# Fitting an antibody to a DUF6626 family protein

The surface covered by this antibody Fv lies on a DUF6626 family protein from Roseobacteraceae. It consists of a short loop and the helices around it, where small and nonpolar residues sit among polar and charged ones.

Target sequence: MDNGILAEVRDGVHAAGLISSNAQFCQLWLGKSECYMRSLRFSGSQPSADALATCAARLAHTASELRAQGKHSSAADLDQLRVRTYQALDQRALDQLQRKGICV

Starting antibody: VH: QVQLVQSGAEVKKPGASVKVSCKASGYLSDFFWINWMRQAPGQGLEWMGWINDHKGNKTYADKFQGRVTFTLDTSISTAYMELSRLRSDDTAVYYCARSDFDDDPDREYWGQGTLVTVSS VL: DVVMTQSPLSLPVTLGQPASISCRSSQSNVLFNGISVLHWYLQKPGQSPQLLIYLVSNRASGVPDRFSGSGSGTDFTLKISRVEAEDVGVYYCMQQYLVTATFGQGTKLEIK

Computed backbone of the complex, before any changes:
Amino acid sequence: MDNGILAEVRDGVHAAGLISSNAQFCQLWLGKSECYMRSLRFSGSQPSADALATCAARLAHTASELRAQGKHSSAADLDQLRVRTYQALDQRALDQLQRKGICV
Amino acid sequence: QVQLVQSGAEVKKPGASVKVSCKASGYLSDFFWINWMRQAPGQGLEWMGWINDHKGNKTYADKFQGRVTFTLDTSISTAYMELSRLRSDDTAVYYCARSDFDDDPDREYWGQGTLVTVSS
Amino acid sequence: DVVMTQSPLSLPVTLGQPASISCRSSQSNVLFNGISVLHWYLQKPGQSPQLLIYLVSNRASGVPDRFSGSGSGTDFTLKISRVEAEDVGVYYCMQQYLVTATFGQGTKLEIK
Repeated sequence: MDNGILAEVRDGVHAAGLISSNAQFCQLWLGKSECYMRSLRFSGSQPSADALATCAARLAHTASELRAQGKHSSAADLDQLRVRTYQALDQRALDQLQRKGICV
Repeated sequence: QVQLVQSGAEVKKPGASVKVSCKASGYLSDFFWINWMRQAPGQGLEWMGWINDHKGNKTYADKFQGRVTFTLDTSISTAYMELSRLRSDDTAVYYCARSDFDDDPDREYWGQGTLVTVSS
Repeated sequence: DVVMTQSPLSLPVTLGQPASISCRSSQSNVLFNGISVLHWYLQKPGQSPQLLIYLVSNRASGVPDRFSGSGSGTDFTLKISRVEAEDVGVYYCMQQYLVTATFGQGTKLEIK
């Protein structure tokens, strides 16, 4: 069972009818191969910053499209997921800046 | 293996309603998602909409909004499509289809189709 | 509303020869990384449709590698490198946009 912010986004956009498969999520929402989510689960790795940034951008774009079609409740749901995705991206940046003796 | 079995053919008069059932058998994934399509004789496929078992979410294609209703009875793994105020150009084979959401290559399962004939 | 236009609508092919089917979407939006939610289906005579290609270029389970998909933006192509008798049927493209989907008109592939 997948955990973390990307799994939360995937399940949310799936429930909203915006994807129908994990492959759609990985490729269209993360810009990654269809096995990306499985690889993170098996390795225990955190999502990369570019996956998080791509996901946040896709959430923003899709929320804008939903608002243009009058689907305000769905757009608000995506906005909440985007806030959570940005928080995860910010934490990755803070972790990098806070590493002692290593400037990564 | 998952199979979708639809209800049998129906003959209806204009103005009536029809309700087509689609029963899934076999082990099912956590999400229950059904797309509905139709195909008039000699014509192409037409998407009608979808329903899933999460938050009662559904979408109807604009052409059918106000005439079609999708429902689910998850206790018997069955989806229903009801089309009202039937016209002769609603004569078609109606299909249900389902995807299992997983990490493998996409899989879709289609019902065998239900012929609905609308004639005076 | 999205309109999907296929060409040709009828495609007679000699066994063993290649075939190519075109699908054009009325929506010209460019998505991140250029990937569109576009699928190809085959409906063999007397059967329900089956998924052939998903997300432009990925073959569904059990689909022979003589089938390939390509394209981006609004223009997409399905190719069969060598047509076999079992490939007869009607081919549909389908595009997903937000919560909706649209099929093309279909291309009937026949053996000459």

All structures and outcomes here are computed, and none has been measured. Heavy- and light-chain residues carry the prefixes H: and L:, while target residues have none. Numbering is sequential along each chain. Each variant is made from, and compared with, the working design, meaning the best so far.

## 1. H:W50->L

H:W50, in CDR-H2, rests against A16 and G17, where a target helix gives way to the loop. With leucine here, the variant ranks worse and is set aside.

The leucine cannot be placed reliably. Alanine and glycine offer little side chain to grip, so a broad ring may cover them better.

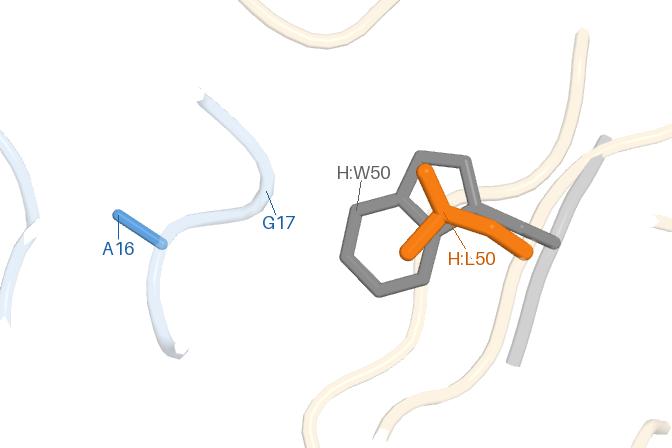
H:W50->L beside A16 and G17, with the old side chain gray, the new one orange and target residues blue. Each close-up shows one of several predicted models, with close polar atoms joined by dashes; the discussion ignores those that don't recur across predictions.

## 2. L:L55->Q

L:L55, in CDR-L2, nestles against the helical residues A23, Q24, Q27 and L28. Predicted binding is far weaker with glutamine, so leucine stays.

The model gives no dependable pose for the new residue. A plausible cost is burying a polar amide where leucine supplies nonpolar packing.

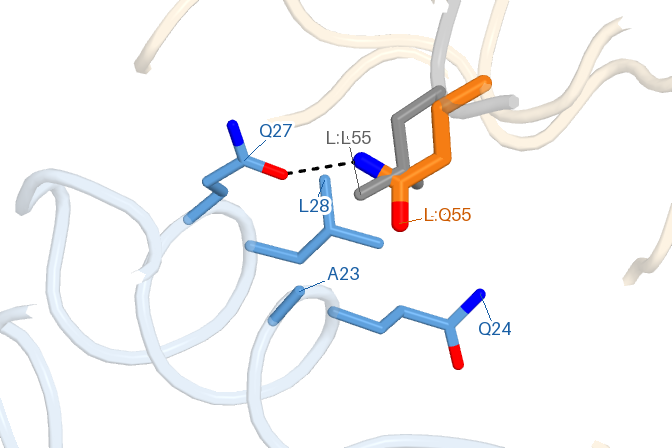
L:L55->Q with A23, Q24, Q27 and L28.

## 3. H:F101->P

H:F101, in CDR-H3, lies across R10, H14 and the stretch from I19 to N22. The proline variant ranks about the same, and the working design is unchanged.

Proline's backbone hydrogen-bonds to N22. The aromatic ring appears dispensable, perhaps because backbone contact and a stiffer loop offset the lost packing.

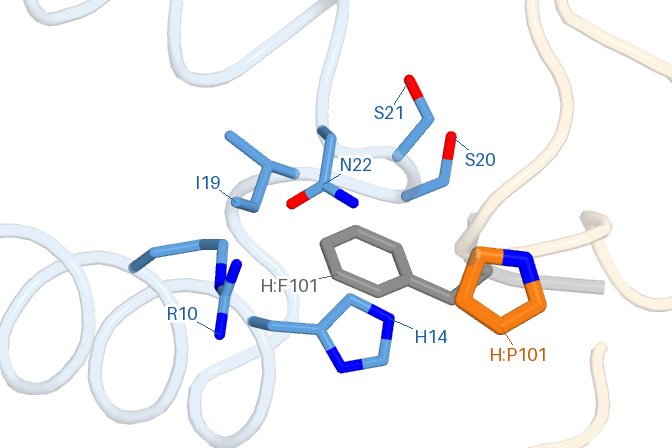
H:F101->P among R10, H14 and I19 to N22.

## 4. H:F31->K

H:F31, in CDR-H1, leans on H14. The lysine variant is predicted to bind far better and becomes the working design.

Lysine keeps the H14 contact and forms a salt bridge with D11, which probably outweighs repulsion from nearby R10. Its neighbours adjust too: H:D53 gains a hydrogen bond to H14, and H:N52 shifts its bond from the backbone of A15 to that of H14.

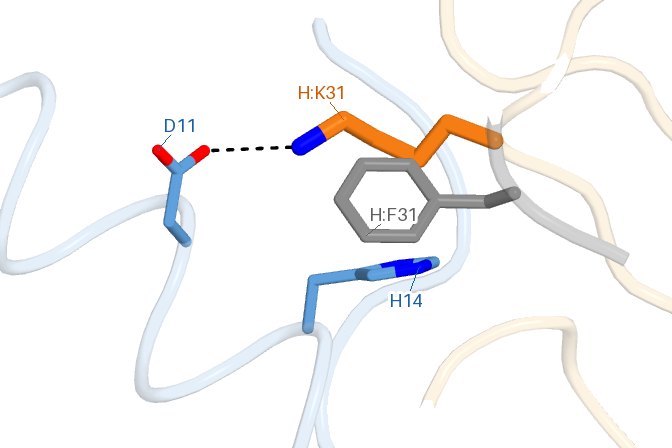
H:F31->K beside D11 and H14.

## 5. L:L55->Q

This replacement returns with H:K31 in place, again removing the leucine that meets A23, Q24, Q27 and L28. The variant is inferior by the score and is dropped.

Glutamine hydrogen-bonds to Q27, but the bonds from L:N58 to Q27 and from L:Y54 to E34 disappear. It seems to trade good packing for a partner that a neighbour already serves.

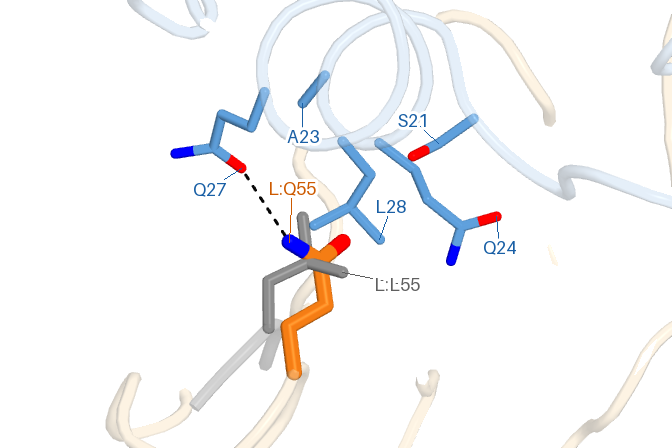
L:L55->Q with S21, A23, Q24, Q27 and L28.

## 6. L:N58->Y

L:N58, in CDR-L2, hydrogen-bonds to Q27. Tyrosine weakens predicted binding, so asparagine remains.

Tyrosine preserves the bond and adds packing against Q27, yet H:K31 loses contact with H14 and L:V37 with Q24. The bulkier ring may nudge the antibody out of its fit elsewhere.

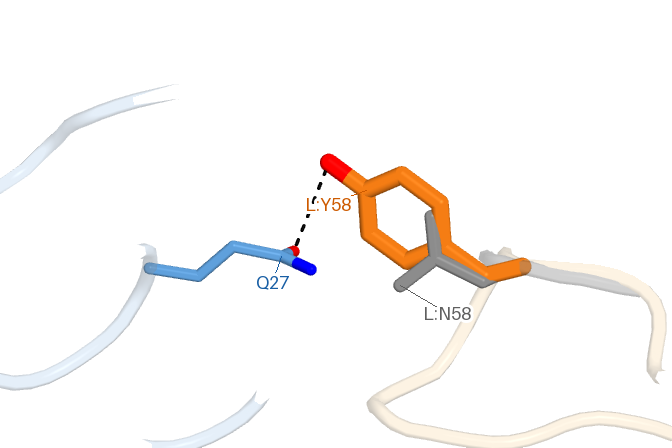
L:N58->Y next to Q27.

## 7. H:F101->Y, L:Y97->E and L:V99->I

H:F101 spans R10, H14 and I19 to N22, with a backbone-to-backbone hydrogen bond to N22. In CDR-L3, L:Y97 hydrogen-bonds to E65, while L:V99 grazes A16 to L18 and K71. Together the replacements rank worse, and none is kept.

H:Y101 gains a bond to D11 but covers less of the loop, and L:I99 remains peripheral. L:E97 has no lasting contact. Placing an acid near E65 is a reasonable suspect, although this variant cannot isolate it.

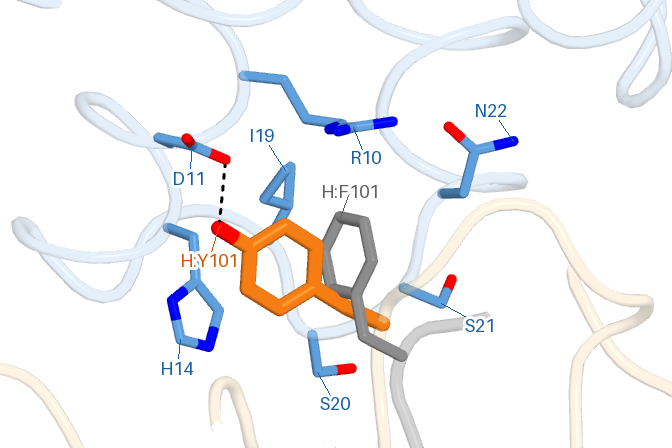
H:F101->Y with R10, D11, H14 and I19 to N22.

## 8. L:L98->Y

L:L98, in CDR-L3, fits against L18, E65 and Q69. The variant is predicted to bind worse, and leucine is retained.

Tyrosine hydrogen-bonds to H61 and lies against T62 and E65, leaving L18. The new polar bond probably does not repay the loss of leucine-to-leucine packing.

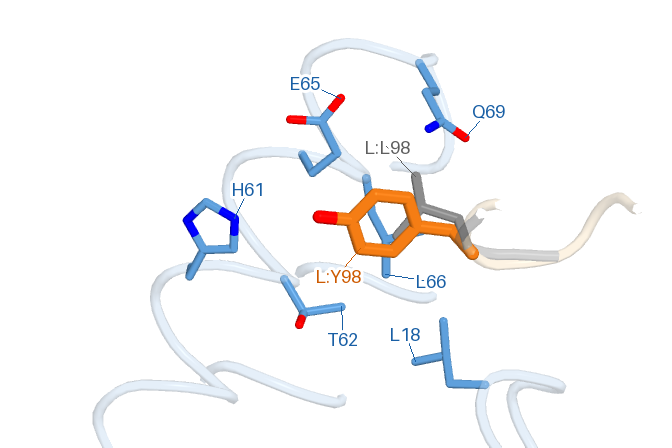
L:L98->Y among L18, H61, T62, E65 and Q69.

## 9. H:D104->Q and L:L31->Y

H:D104, in CDR-H3, forms a salt bridge with R38 but sits near the like-charged E34. L:L31, in CDR-L1, touches R58 and H61. The pair is superior by the score, and both replacements join the working design.

H:Q104 hydrogen-bonds to R38, as the backbone of H:D102 now does, and L:Y31 rests on R58. A neutral amide may hold R38 without repelling E34, and aromatic rings often suit arginine, but the contributions cannot be separated.

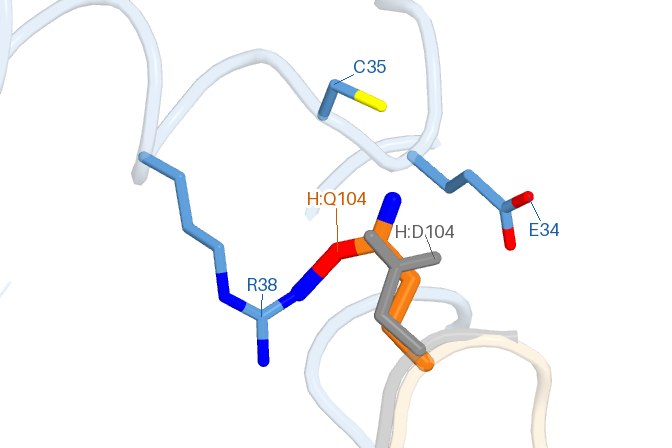
H:D104->Q near E34, C35 and R38.

## 10. H:D102->S, H:D103->E and L:S36->T

In CDR-H3, H:D102 bonds to R38 through its backbone and H:D103 brushes the same arginine. L:S36, in CDR-L1, just reaches L28. Predicted binding is weaker, so the working design stands.

H:E103 forms salt bridges with R10 and R41, H:S102 only skims N22, and L:T36 makes no consistent contact. Meanwhile H:K31 and H:W33 leave H14, and H:F101 loses its backbone bond to N22. The new charge pairs may come at the expense of the central fit.

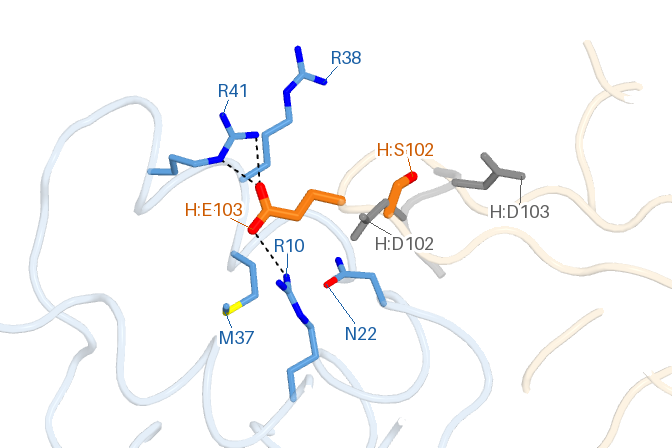
H:D103->E and H:D102->S near R10, N22, R38 and R41, with the old binder laid onto the new pose.

## 11. H:D102->N

Here H:D102, with its backbone bond to R38, is replaced alone. The variant ranks worse and is discarded.

Asparagine only grazes N22, and H:Q104 also loses hold of R38. Since serine likewise lacks the backbone bond, aspartate's charge may help position this loop beside the arginine.

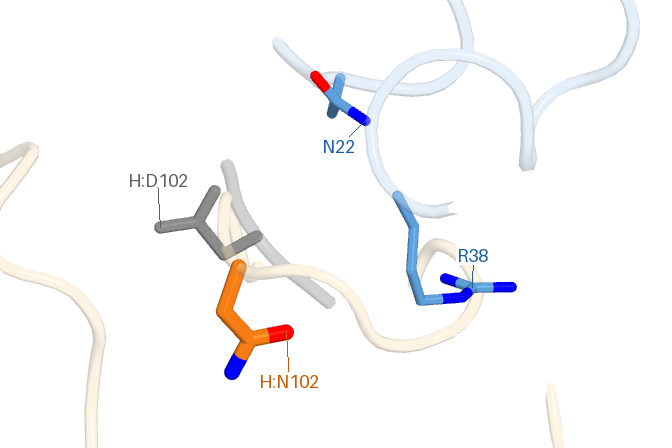
H:D102->N with N22 and R38.

## 12. L:Y31->H

L:Y31 lies against R58. Histidine leaves predicted binding essentially unchanged, and tyrosine stays.

The smaller ring still meets R58, while L:F32 exchanges contact with T54 for H61. Either ring seems adequate against this arginine.

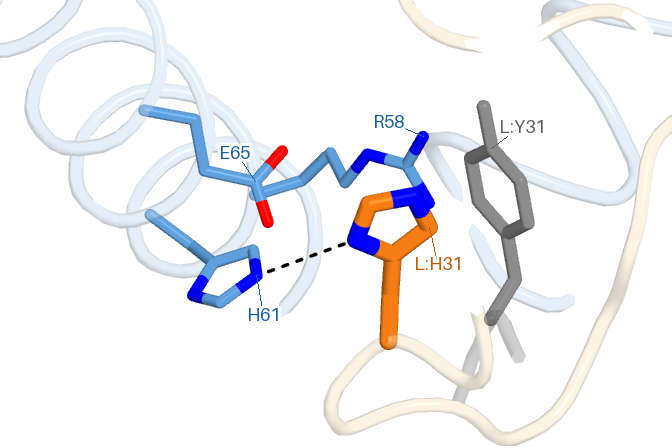
L:Y31->H near R58, H61 and E65, with the old binder laid onto the new pose.

## 13. L:V37->N

L:V37, in CDR-L1, touches L28. The asparagine variant ranks better and is carried forward.

Asparagine also touches L28, and L:F32 loses its contact with R58. These contacts do not explain the gain.

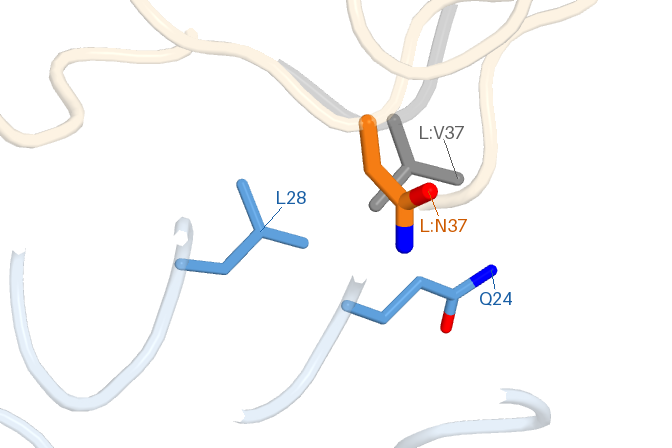
L:V37->N beside Q24 and L28.

## 14. L:Y31->F and L:S36->F

L:Y31 now contacts both L28 and R58, while L:S36 sits at the fringe of L28. The variant is level by the score, so neither replacement is adopted.

L:F31 keeps the R58 contact, L:F32 regains its own, and L:F36 still hardly reaches L28. Unless opposing effects cancel, the tyrosine hydroxyl and extra bulk at L:36 matter little.

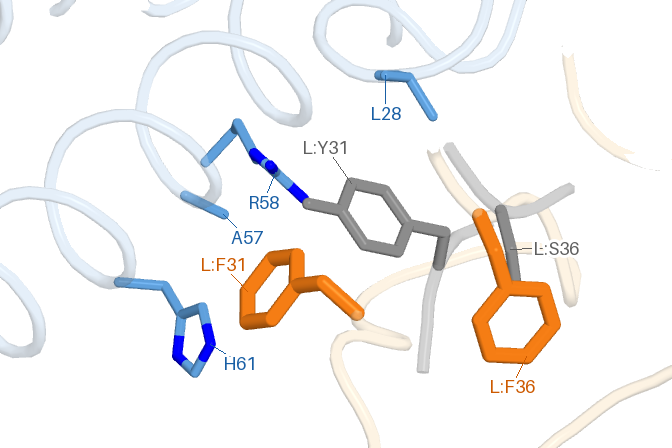
L:Y31->F and L:S36->F with L28, A57, R58 and H61.

## 15. H:W33->E, H:F101->L and H:D106->M

H:W33, in CDR-H1, covers H14, G17, I19 and S20, and H:F101 spans R10, H14 and I19 to N22. H:D106, in CDR-H3, hydrogen-bonds to S21 but lies near the acidic E34. The combination is predicted to bind better and becomes the working design.

H:E33 touches S20 and H:M106 touches S21. H:L101 retains R10, H14 and S21, with backbone bonding to N22. H:W50 regains A16 and H:N52 regains A15, although H:K31's salt bridge to D11 becomes simple packing and H:D102 loses its bond to R38. Less repulsion from E34 and less crowding over the loop could both help, but no replacement can be credited alone.

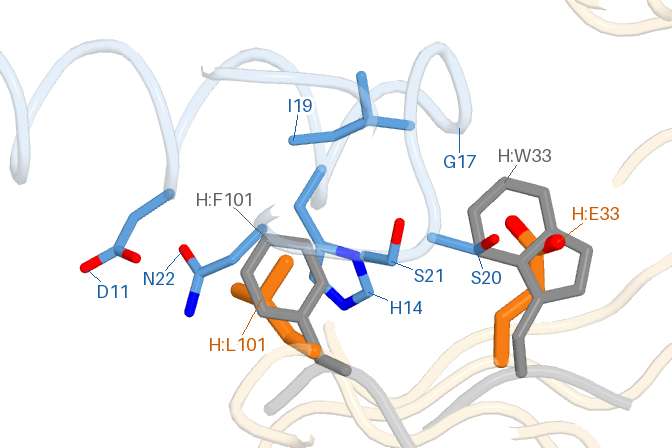
H:F101->L and H:W33->E with D11, H14, G17 and I19 to N22.

## 16. L:Y31->R and L:L98->K

L:Y31 rests against L28 and R58, and L:L98 against L18 and E65. This variant ranks far worse and is not kept.

L:R31 merely brushes H61. L:K98 touches E65 without forming a salt bridge and leaves L18, while L:Y97 loses E65 altogether. Lost nonpolar packing, and perhaps repulsion between L:R31 and R58, could account for the drop.

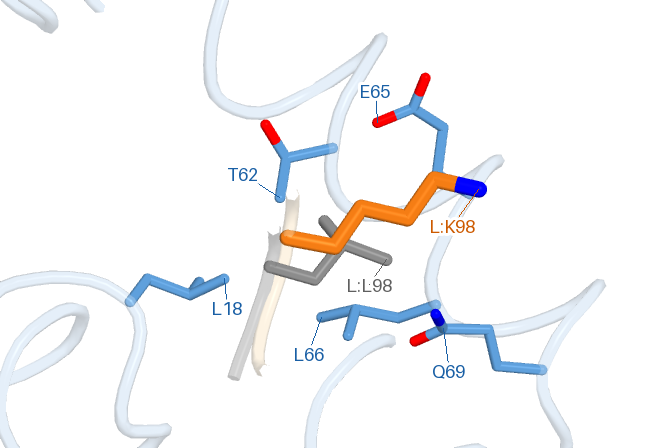
L:L98->K among L18, T62, E65, L66 and Q69.

## What the predictions favor

The best design overall is variant 15, which is predicted to bind far better than the start and has a confidently modelled interface. It carries H:F31->K, H:W33->E, H:F101->L, H:D104->Q, H:D106->M, L:L31->Y and L:V37->N.

Final antibody: VH: QVQLVQSGAEVKKPGASVKVSCKASGYLSDKFEINWMRQAPGQGLEWMGWINDHKGNKTYADKFQGRVTFTLDTSISTAYMELSRLRSDDTAVYYCARSDLDDQPMREYWGQGTLVTVSS VL: DVVMTQSPLSLPVTLGQPASISCRSSQSNVYFNGISNLHWYLQKPGQSPQLLIYLVSNRASGVPDRFSGSGSGTDFTLKISRVEAEDVGVYYCMQQYLVTATFGQGTKLEIK

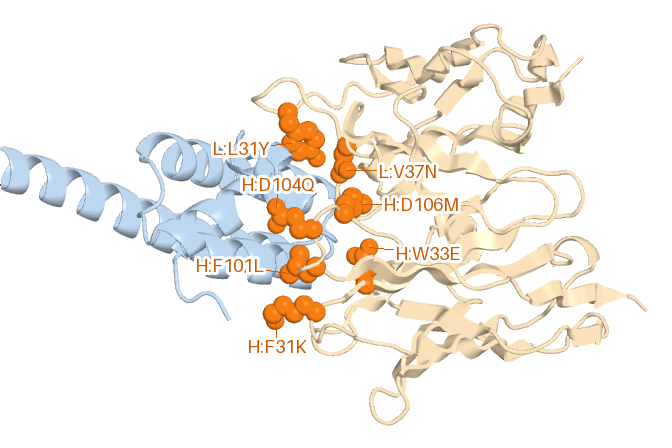
The whole final complex, with the target pale blue, the binder pale orange and side chains that differ from the start as orange spheres.

On the heavy chain, the predictions favor lysine at H:31 near D11 and a broad ring at H:50 over A16 and G17. Polar H:N52, H:D53 and H:N57 supply hydrogen bonds around H14 and A15. H:101 bonds to N22 through its backbone and need not be aromatic. Neutral residues at H:104 and H:106 appear to suit the neighbourhood of E34, though that evidence comes from combined replacements, while H:102 does best as aspartate.

On the light chain, they favor leucine at L:55 against the helix from A23 to L28, and at L:98 against L18. A ring at L:31 suits R58, and tyrosine at L:97 engages E65. Asparagine is preferred to valine at L:37, where it hydrogen-bonds to Q24 in the final model.

The predictions argue against polar or charged substitutes for those leucines, leucine at H:50, tyrosine at L:58 and, more tentatively, like charges facing E34, R58 or E65. On this surface, a new hydrogen bond or salt bridge tends not to pay when it displaces existing packing.